# Fitting a minibinder to a DUF3368 protein

A leucine on one helix of the target lies at the heart of this site, with side chains from neighbouring binder helices gathered around it. The target is a DUF3368 domain-containing protein from Hanamia caeni, possibly just one domain of it, and the binder has 63 residues.

Target sequence: MVVVSDTSPVVCLIHLKQTNLLEKLFAQVLIPHSVYKELLQSDIIDNYFLHQNPFFKIKNPVNTAIVKKLGKQLDIGESEAIALSIEEKPEFLLIDESLGREIALQYNLSIKGTLGILLLGKQRKYLSEIKPLIFILQNEINFRIKPSLLQLVLQQANEQ

Starting binder: MSELEKILKKFNFKELDDLLEILTKIHEELKKIYGDDDDSNEDFKEFKKFFKEFQNYYVKVFL

In silico complex, binder last:
């Protein structure tokens, strides 16, 4: 099972020390070079990250015209992640930002966000609780969640 | 794909987020009026059925 990821889901899972969850759920995570570069430049990862986490692989989209078109509304990481997903037809595109998610759905891509990844992790019994993890994201890296969405996620997880 | 899912696909992400918020608030108010008893009121029972179907779609597509 292969997924493509934008930056935010990777940042979130690294912060939670749950990067191995991605391996357990998806086996292989493709990231465009722009996403990898962003993670390096923000000191989220170091040069040894890909060696230590071999289920991450750098792969770039071939269709530069689509990347350019998407870049009119989206940053380069999102543009390349969506373009790569059109080519690779992954199980999911992992993406959190609302405009990028909307555009991905217009291209008939299946998407999943960080909250969906955590919920899936609990449903498959790789995580015992997700409520504390979600609160860490909110309080430590300012991951913004509407109250109704948080309520729905915790209800689905049976952690209300 | 249900007929509800076909209709919901016509709305964008922001519209469905707003709908989730509104339906959640409506559900909270109806619980105050009728309690959480599934047989207490037919309109509340039908609302809960619709809200559950909407939540399942939202989770499937957007989470």
């Amino acid at each position: 099972m292969v997924v493509v990821s934008d930056t935010s889901p990777v940042v979130c899972l690294i912060h939670l020390k749950q990067t191995n969850l991605l391996e357990k759920l998806f086996a292989q995570v493709l990231i465009p070079h722009s996403v990898y570069k962003e993670l390096l430049q923000s000191d989220i990862i170091d040069n040894y990250f890909l060696h230590q986490n071999p289920f991450f692989k750098i792969k770039n989209p071939v269709n530069t015209a689509i990347v350019k078109k998407l870049g009119k509304q989206l940053d380069i990481g999102e543009s390349e992640a969506i373009a790569l997903s059109i080519e690779e037809k992954p199980e999911f595109l992992l993406i959190d930002e609302s405009l990028g998610r909307e555009i991905a759905l217009q291209y008939n891509l299946s998407i999943k966000g960080t909250l969906g990844i955590l919920l899936l992790g609990k449903q498959r019994k790789y995580l015992s609780e997700i409520k504390p993890l979600i609160f860490i994201l909110q309080n430590e890296i300012n991951f913004r969640i509407k109250p109704s969405l948080l309520q729905l996620v915790l209800q689905q997880a049976n952690e209300q | 794909m249900s007929e509800l899912e076909k209709i919901l696909k016509k709305f964008n992400f922001k519209e469905l987020d707003d709908l989730l918020e509104i339906l959640t608030k409506i559900h909270e108010e109806l619980k105050k009026i009728y309690g959480d008893d599934d047989d207490s009121n037919e309109d509340f029972k039908e609302f809960k059925k619709f809200f559950k179907e909407f939540q399942n779609y939202y989770v499937k597509v957007f989470l």

That leucine is the target's Leu152, met by the binder's Leu20, Gln55, Tyr58 and Val59. Nearby, the binder's last residue, Leu63, hydrogen-bonds through its backbone to the target's Gly113 and Gly116. Throughout, residues numbered above 63 belong to the target and the rest to the binder.

Every structure here, and every gain, loss or tie, is computed rather than measured. Each trial is compared with the parent sequence, the best design so far, which changes only when a variant beats it.

## Trial 1: Q55I

Q55I is predicted to weaken binding. Isoleucine still rests against Leu152, but it has no amide to keep the hydrogen bond to Gln155, which probably explains the loss.

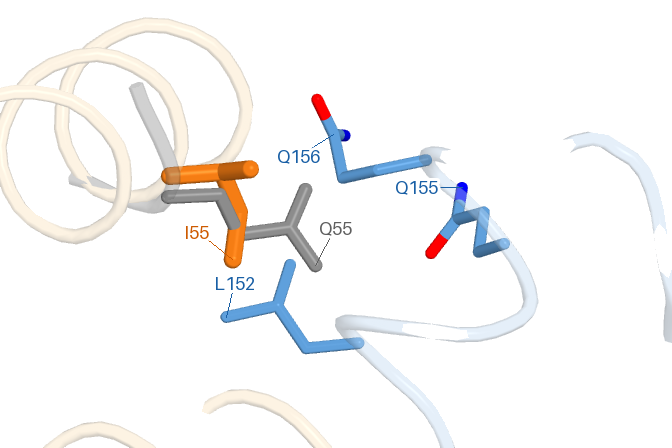
Q55I beside Leu152, Gln155 and Gln156, with the old side chain gray, the new one orange and target residues blue. Throughout, dashed lines are the polar contacts of just the one model drawn; the text follows the consensus of the predictions, so the two can differ.

## Trial 2: D17E/L20A/E21I/E28Q

D17E/L20A/E21I/E28Q is expected to reduce affinity sharply. Glu17 gains a salt bridge to Lys146, Ile21 meets Lys146 and Ser148, and Gln28 hydrogen-bonds to Gln151. However, little Ala20 hardly reaches Leu152, and Val59 loses that contact too. The thinner hydrophobic packing may outweigh the gains.

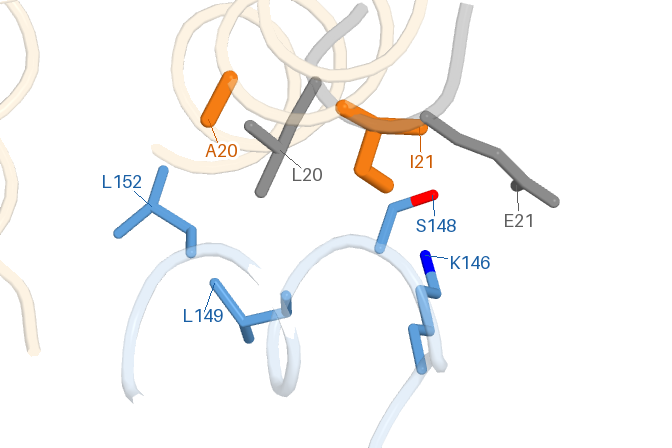
L20A and E21I near Lys146, Ser148, Leu149 and Leu152.

## Trial 3: E21Y/K52E/F62H/L63F

E21Y/K52E/F62H/L63F scores far below the parent sequence. No reliable bound arrangement emerges, so the contacts cannot show which mutation is responsible.

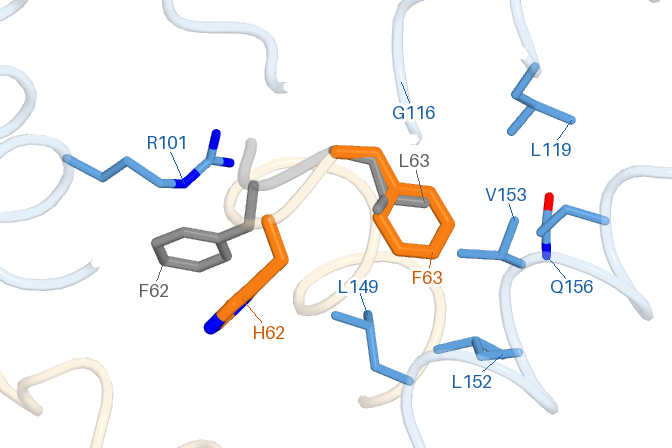
L63F and F62H with Arg101, Gly116, Leu119 and Val153.

## Trial 4: L63F

L63F alone is predicted to be harmful. The ring reaches beyond Val153 to Leu119, Leu149 and Leu152, while the backbone bond to Gly116 disappears. Despite touching more of the target, phenylalanine may be too bulky to seat the chain end well.

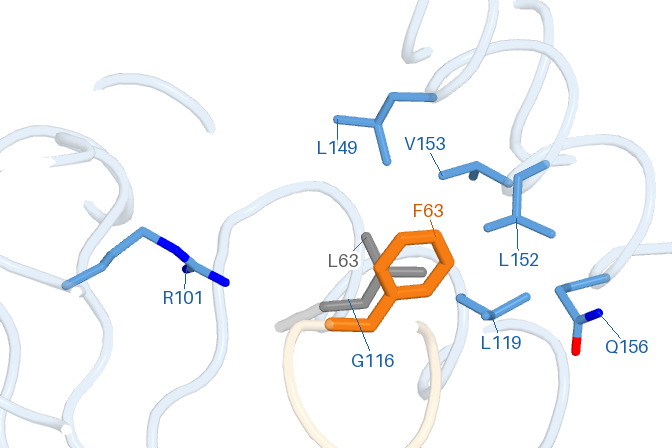
L63F among Gly116, Leu119, Leu149, Leu152 and Val153.

## Trial 5: E21D

E21D is expected to enhance affinity. Glu21, on helix 2, only grazed Ser148. Aspartate hydrogen-bonds to it and forms a salt bridge with Lys146, which also gains a backbone hydrogen bond with Asp17. The charge is unchanged, so the shorter side chain apparently places it better. This variant becomes the parent sequence.

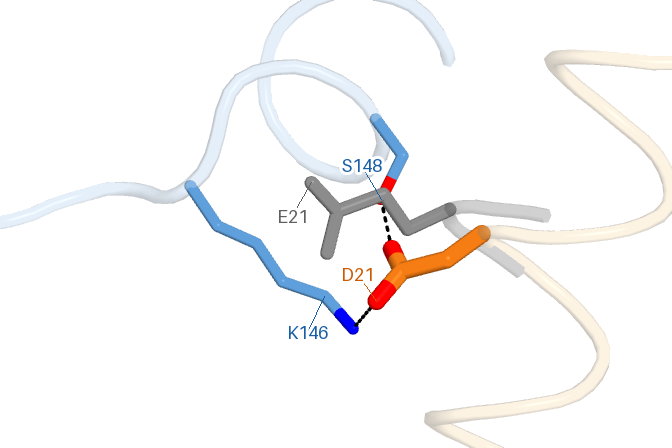
E21D beside Lys146 and Ser148.

## Trial 6: F13L/L16I/D36E/F50M

F13L/L16I/D36E/F50M is predicted to bind better. In the parent sequence, Phe13 only brushes Ser98 and Leu105, whereas Leu13 nestles against Arg101 and Glu102, whose side chains have greasy stems. A salt bridge from Asp17 to Lys146 is lost. The other mutated positions make no lasting target contact, so F13L is the likeliest contributor, though it is not isolated. All four mutations carry forward.

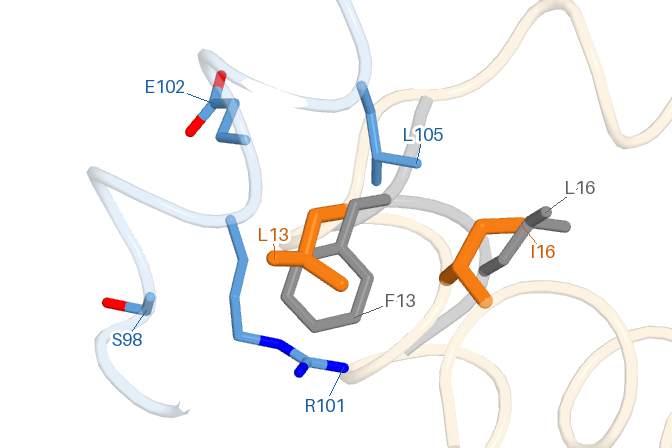
F13L and L16I near Ser98, Arg101, Glu102 and Leu105.

## Trial 7: F11M/D37K/K45R/F62I

F11M/D37K/K45R/F62I is predicted to strengthen binding. Of these positions, only 62 engages the target: isoleucine keeps the backbone bond to Arg101 but gives up Leu105. Leu13 now contacts Leu105 and gains a backbone bond with Glu102, perhaps using room the ring vacated. Leu63 loses its Gly116 hydrogen bond, so that bond seems dispensable. The whole set joins the parent sequence.

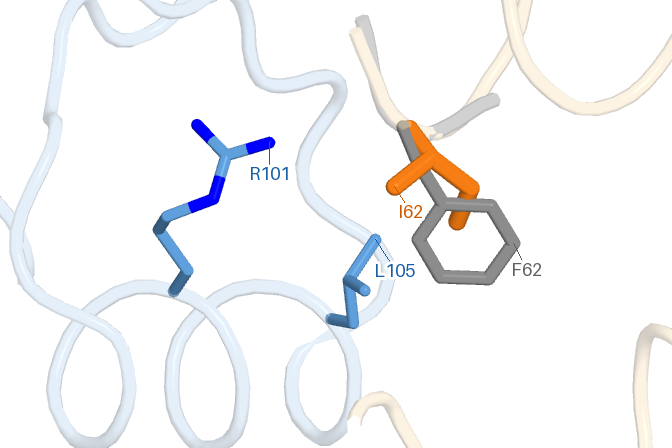
F62I next to Arg101 and Leu105.

## Trial 8: L13R/L20V/E28A/V61F

L13R/L20V/E28A/V61F is predicted to bind much worse, and the model cannot place it confidently. Plausible strains include a positive charge near Arg101, a shorter side chain facing Leu152 and nothing at position 28 to hydrogen-bond with Gln151.

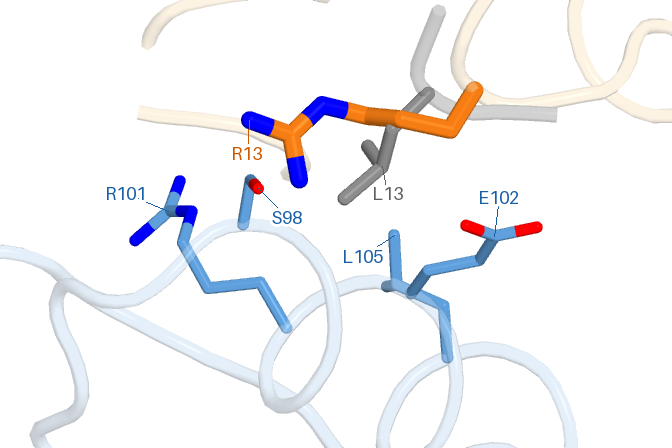
L13R with Ser98, Arg101, Glu102 and Leu105.

## Trial 9: L20Y/Y58F/V59E/L63N

L20Y/Y58F/V59E/L63N is expected to reduce affinity greatly, leaving no trustworthy complex to inspect. All four original residues lay against the hydrophobic patch of Leu149, Leu152 and Val153, which probably suits charged glutamate and polar asparagine poorly.

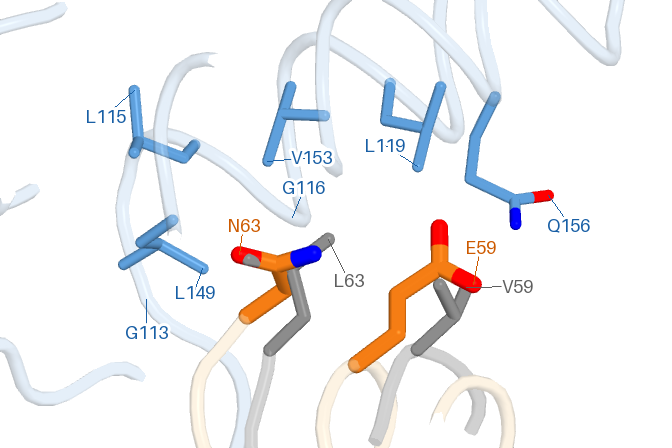
L63N and V59E near Gly113, Leu115, Val153 and Gln156.

## Trial 10: L13K/I16L/E28N/D43G

L13K/I16L/E28N/D43G scores below the parent sequence. Asn28 preserves the hydrogen bond to Gln151, and positions 16 and 43 have no stable target contact. Lys13 loses Glu102 and brings its positive charge close to Arg101, making repulsion a reasonable suspect.

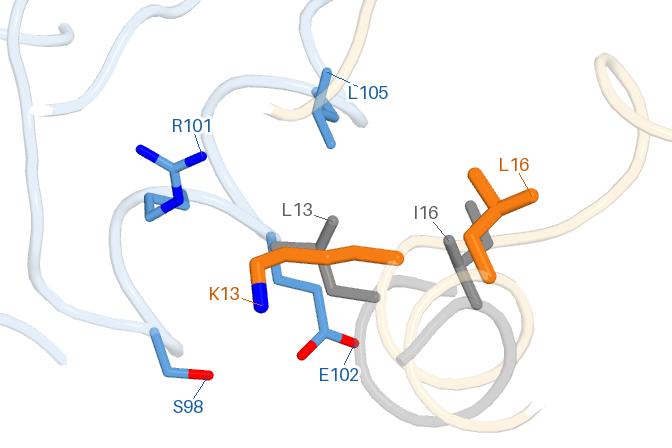
L13K and I16L near Ser98, Arg101, Glu102 and Leu105.

## Trial 11: N12H/L13R/I62E/L63S

N12H/L13R/I62E/L63S is predicted to be very harmful. Arg13 hydrogen-bonds to the Ser98 backbone but sits near the like-charged Arg101. Ser63 regains the Gly116 bond yet loses Val153, while Glu62 meets hydrophobic Leu149. Elsewhere, Leu20 leaves Ser148 and Leu149, and the Lys146 salt bridge passes from Asp21 to Asp17. The added polar contacts seem a poor trade for the lost packing.

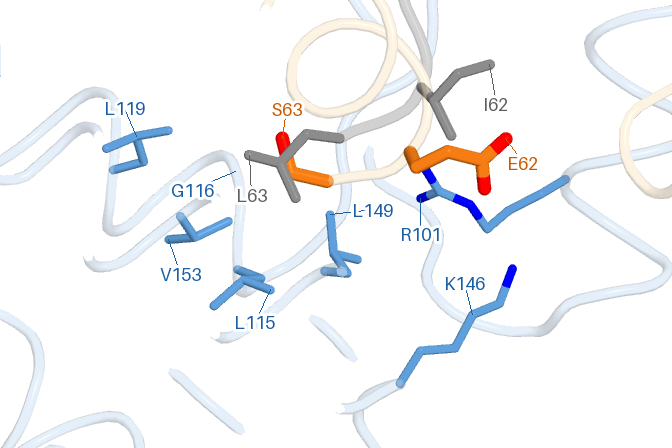
L63S and I62E with Arg101, Leu115, Gly116, Leu149 and Val153.

## Trial 12: L20Q/Q55Y/I62A/L63K

L20Q/Q55Y/I62A/L63K is predicted to weaken binding severely. With no dependable placement, the cause is uncertain, but two leucines that covered hydrophobic surface become polar or charged, and the Gln155 partner is replaced.

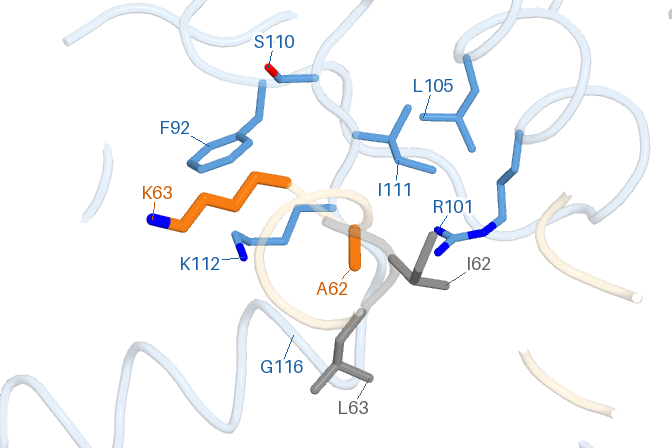
L63K and I62A, laid onto the earlier design's pose, near Arg101, Leu105, Ile111 and Lys112.

## Trial 13: M1E/K9E/L13K/K49E

M1E/K9E/L13K/K49E is predicted to bind worse. The new glutamates form no persistent target contacts, while Lys13 again loses Glu102 and approaches Arg101. The repeat strengthens the case against a positive charge here, although L13K has company both times.

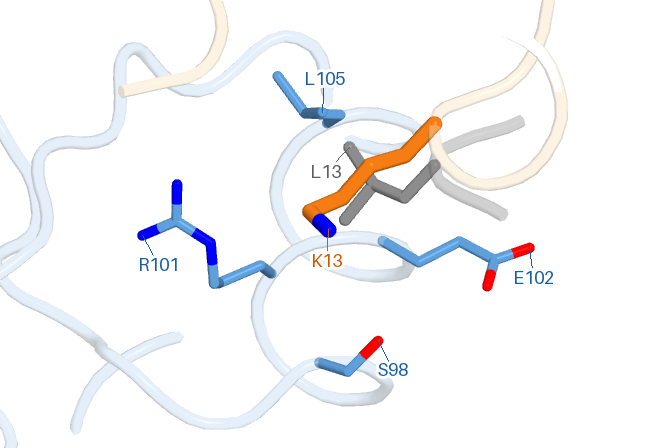
L13K beside Ser98, Arg101, Glu102 and Leu105.

## Trial 14: E28K/Q55E/V61M/I62G

E28K/Q55E/V61M/I62G scores well below the parent sequence. Glu55 keeps the Leu152 and Gln155 contacts, and Met61 reaches Leu105. But Lys28 drops the bond to Gln151, and Leu63 no longer rests on Leu115 and Gly116. Flexible Gly62 retains its backbone bond to Arg101 but may loosen the end of helix 3.

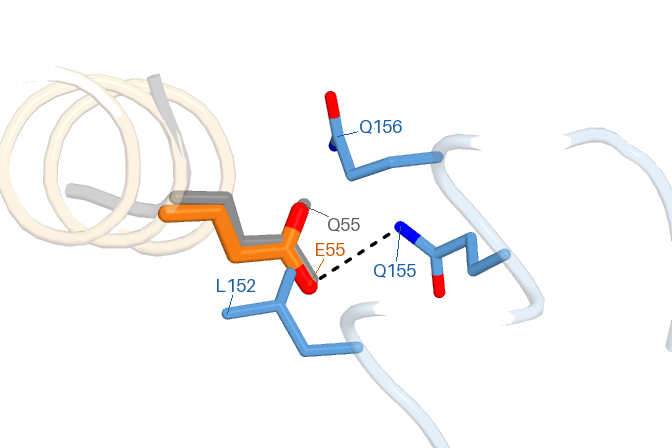
Q55E beside Leu152, Gln155 and Gln156.

## Trial 15: D18F/L20A/E28Q/Q55K

D18F/L20A/E28Q/Q55K is expected to reduce affinity substantially. Lys55 keeps the glutamine's contacts and adds Gln156, while Phe18 finds no partner. Ala20 again only skims Leu152, Gln28 touches Gln151 without a hydrogen bond, and Asp21 loses its salt bridge. As in trial 2, shrinking Leu20 is a likely part of the cost.

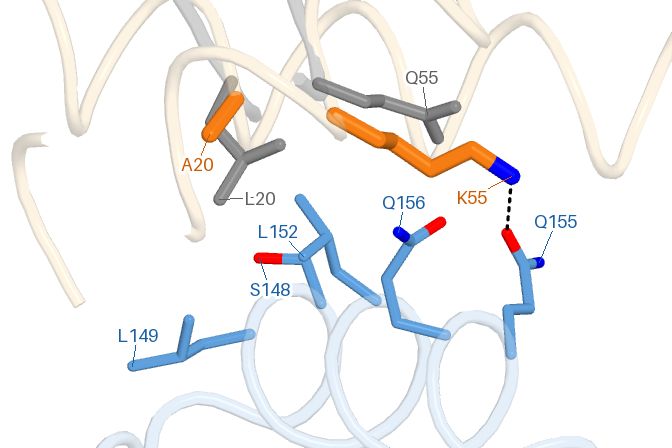
Q55K and L20A with Ser148, Leu149, Leu152, Gln155 and Gln156.

## Trial 16: L13E/D21V/E28K/V59I

L13E/D21V/E28K/V59I is predicted to bind far worse. Glu13 forms a salt bridge with Arg101 but abandons Glu102 and Leu105. Val21 cannot make the aspartate's bonds to Lys146 and Ser148, and the hydrogen bonds to Gln151 and Gln155 also vanish. Ile59 keeps the valine's partners. The new charge pair apparently cannot cover these losses.

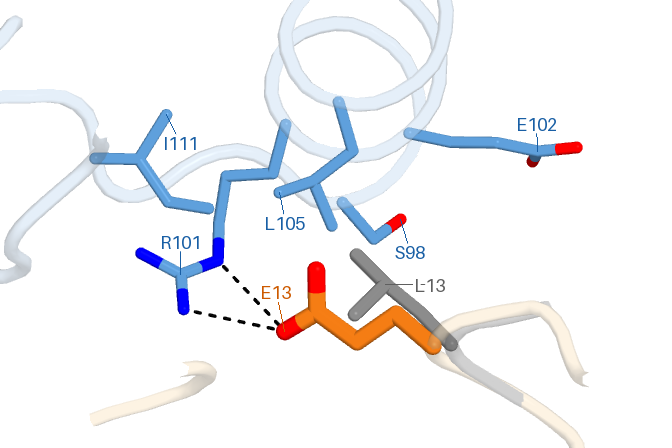
L13E near Arg101, Glu102, Leu105 and Ile111.

## Trial 17: N12T/E36D/I62F/L63I

N12T/E36D/I62F/L63I is predicted to be harmful. Phe62 returns to Leu105 and Leu13 loses its backbone bond with Glu102, partly undoing trial 7. Ile63 trades Val153 for Leu149. Either shift could contribute, while positions 12 and 36 remain marginal to the interface.

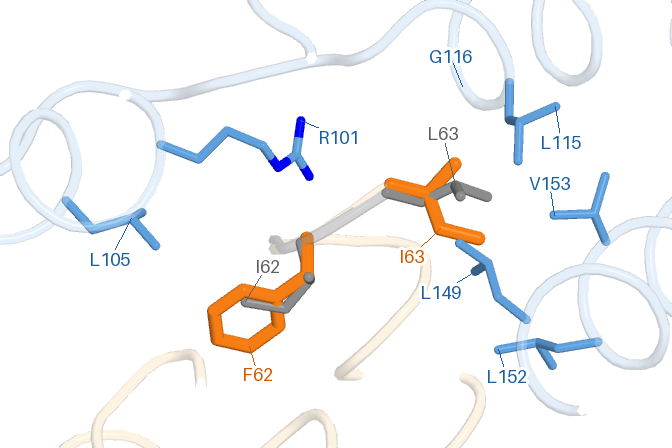
L63I and I62F with Arg101, Leu105, Leu115, Leu149 and Val153.

## Trial 18: E15Q

E15Q is predicted to be harmless, scoring about level with the parent sequence. Neither side chain holds a contact with the target, which may be why the charge matters little. Glu15 stays.

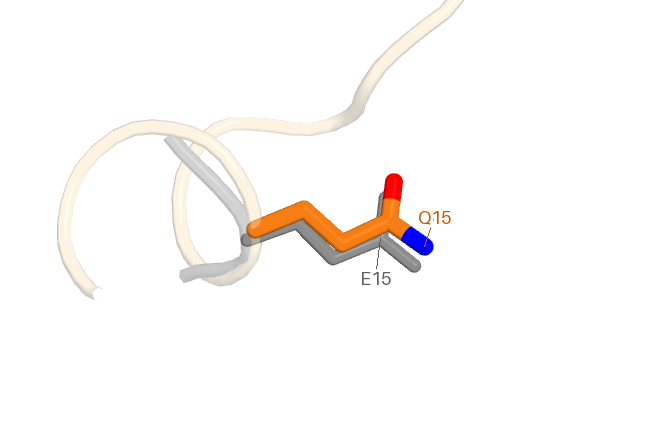
E15Q, with no target residue close enough to be drawn.

## What the target wants

The best design comes from trial 7 and carries F11M/F13L/L16I/E21D/D36E/D37K/K45R/F50M/F62I. It is predicted to bind far better than the start, with a confidently modelled interface.

Final binder: MSELEKILKKMNLKEIDDLLDILTKIHEELKKIYGEKDDSNEDFREFKKMFKEFQNYYVKVIL

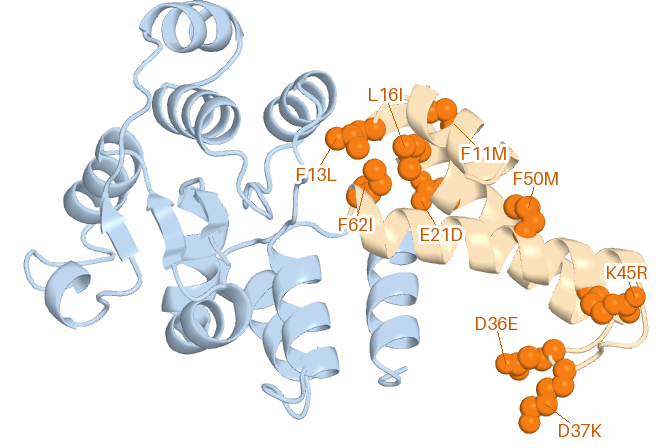
The final complex, with the target pale blue, the binder pale orange and side chains that differ from the start as orange spheres.

The predictions favor a hydrophobic centre, with the binder's Leu20, Tyr58 and Val59 covering the target's Leu152 and its neighbours. Leu63 fits against Leu115, Gly116 and Val153 while bonding through its backbone to Gly113. Beside the target's Arg101, they favor medium-sized aliphatic residues, Leu13 and Ile62, though both arrived with other mutations.

Around that centre, they favor polar groups of the right reach: a short acid at 21 for Lys146 and Ser148, glutamine at 55 for Gln155 and, less certainly, a hydrogen-bonding partner at 28 for Gln151.

Single mutations argue against isoleucine at 55 and phenylalanine at 63. Combined mutations also suggest avoiding charge at 13, a small or polar residue at 20 or 63, and glycine at 62. In these models, extra contacts rarely pay when existing packing is lost.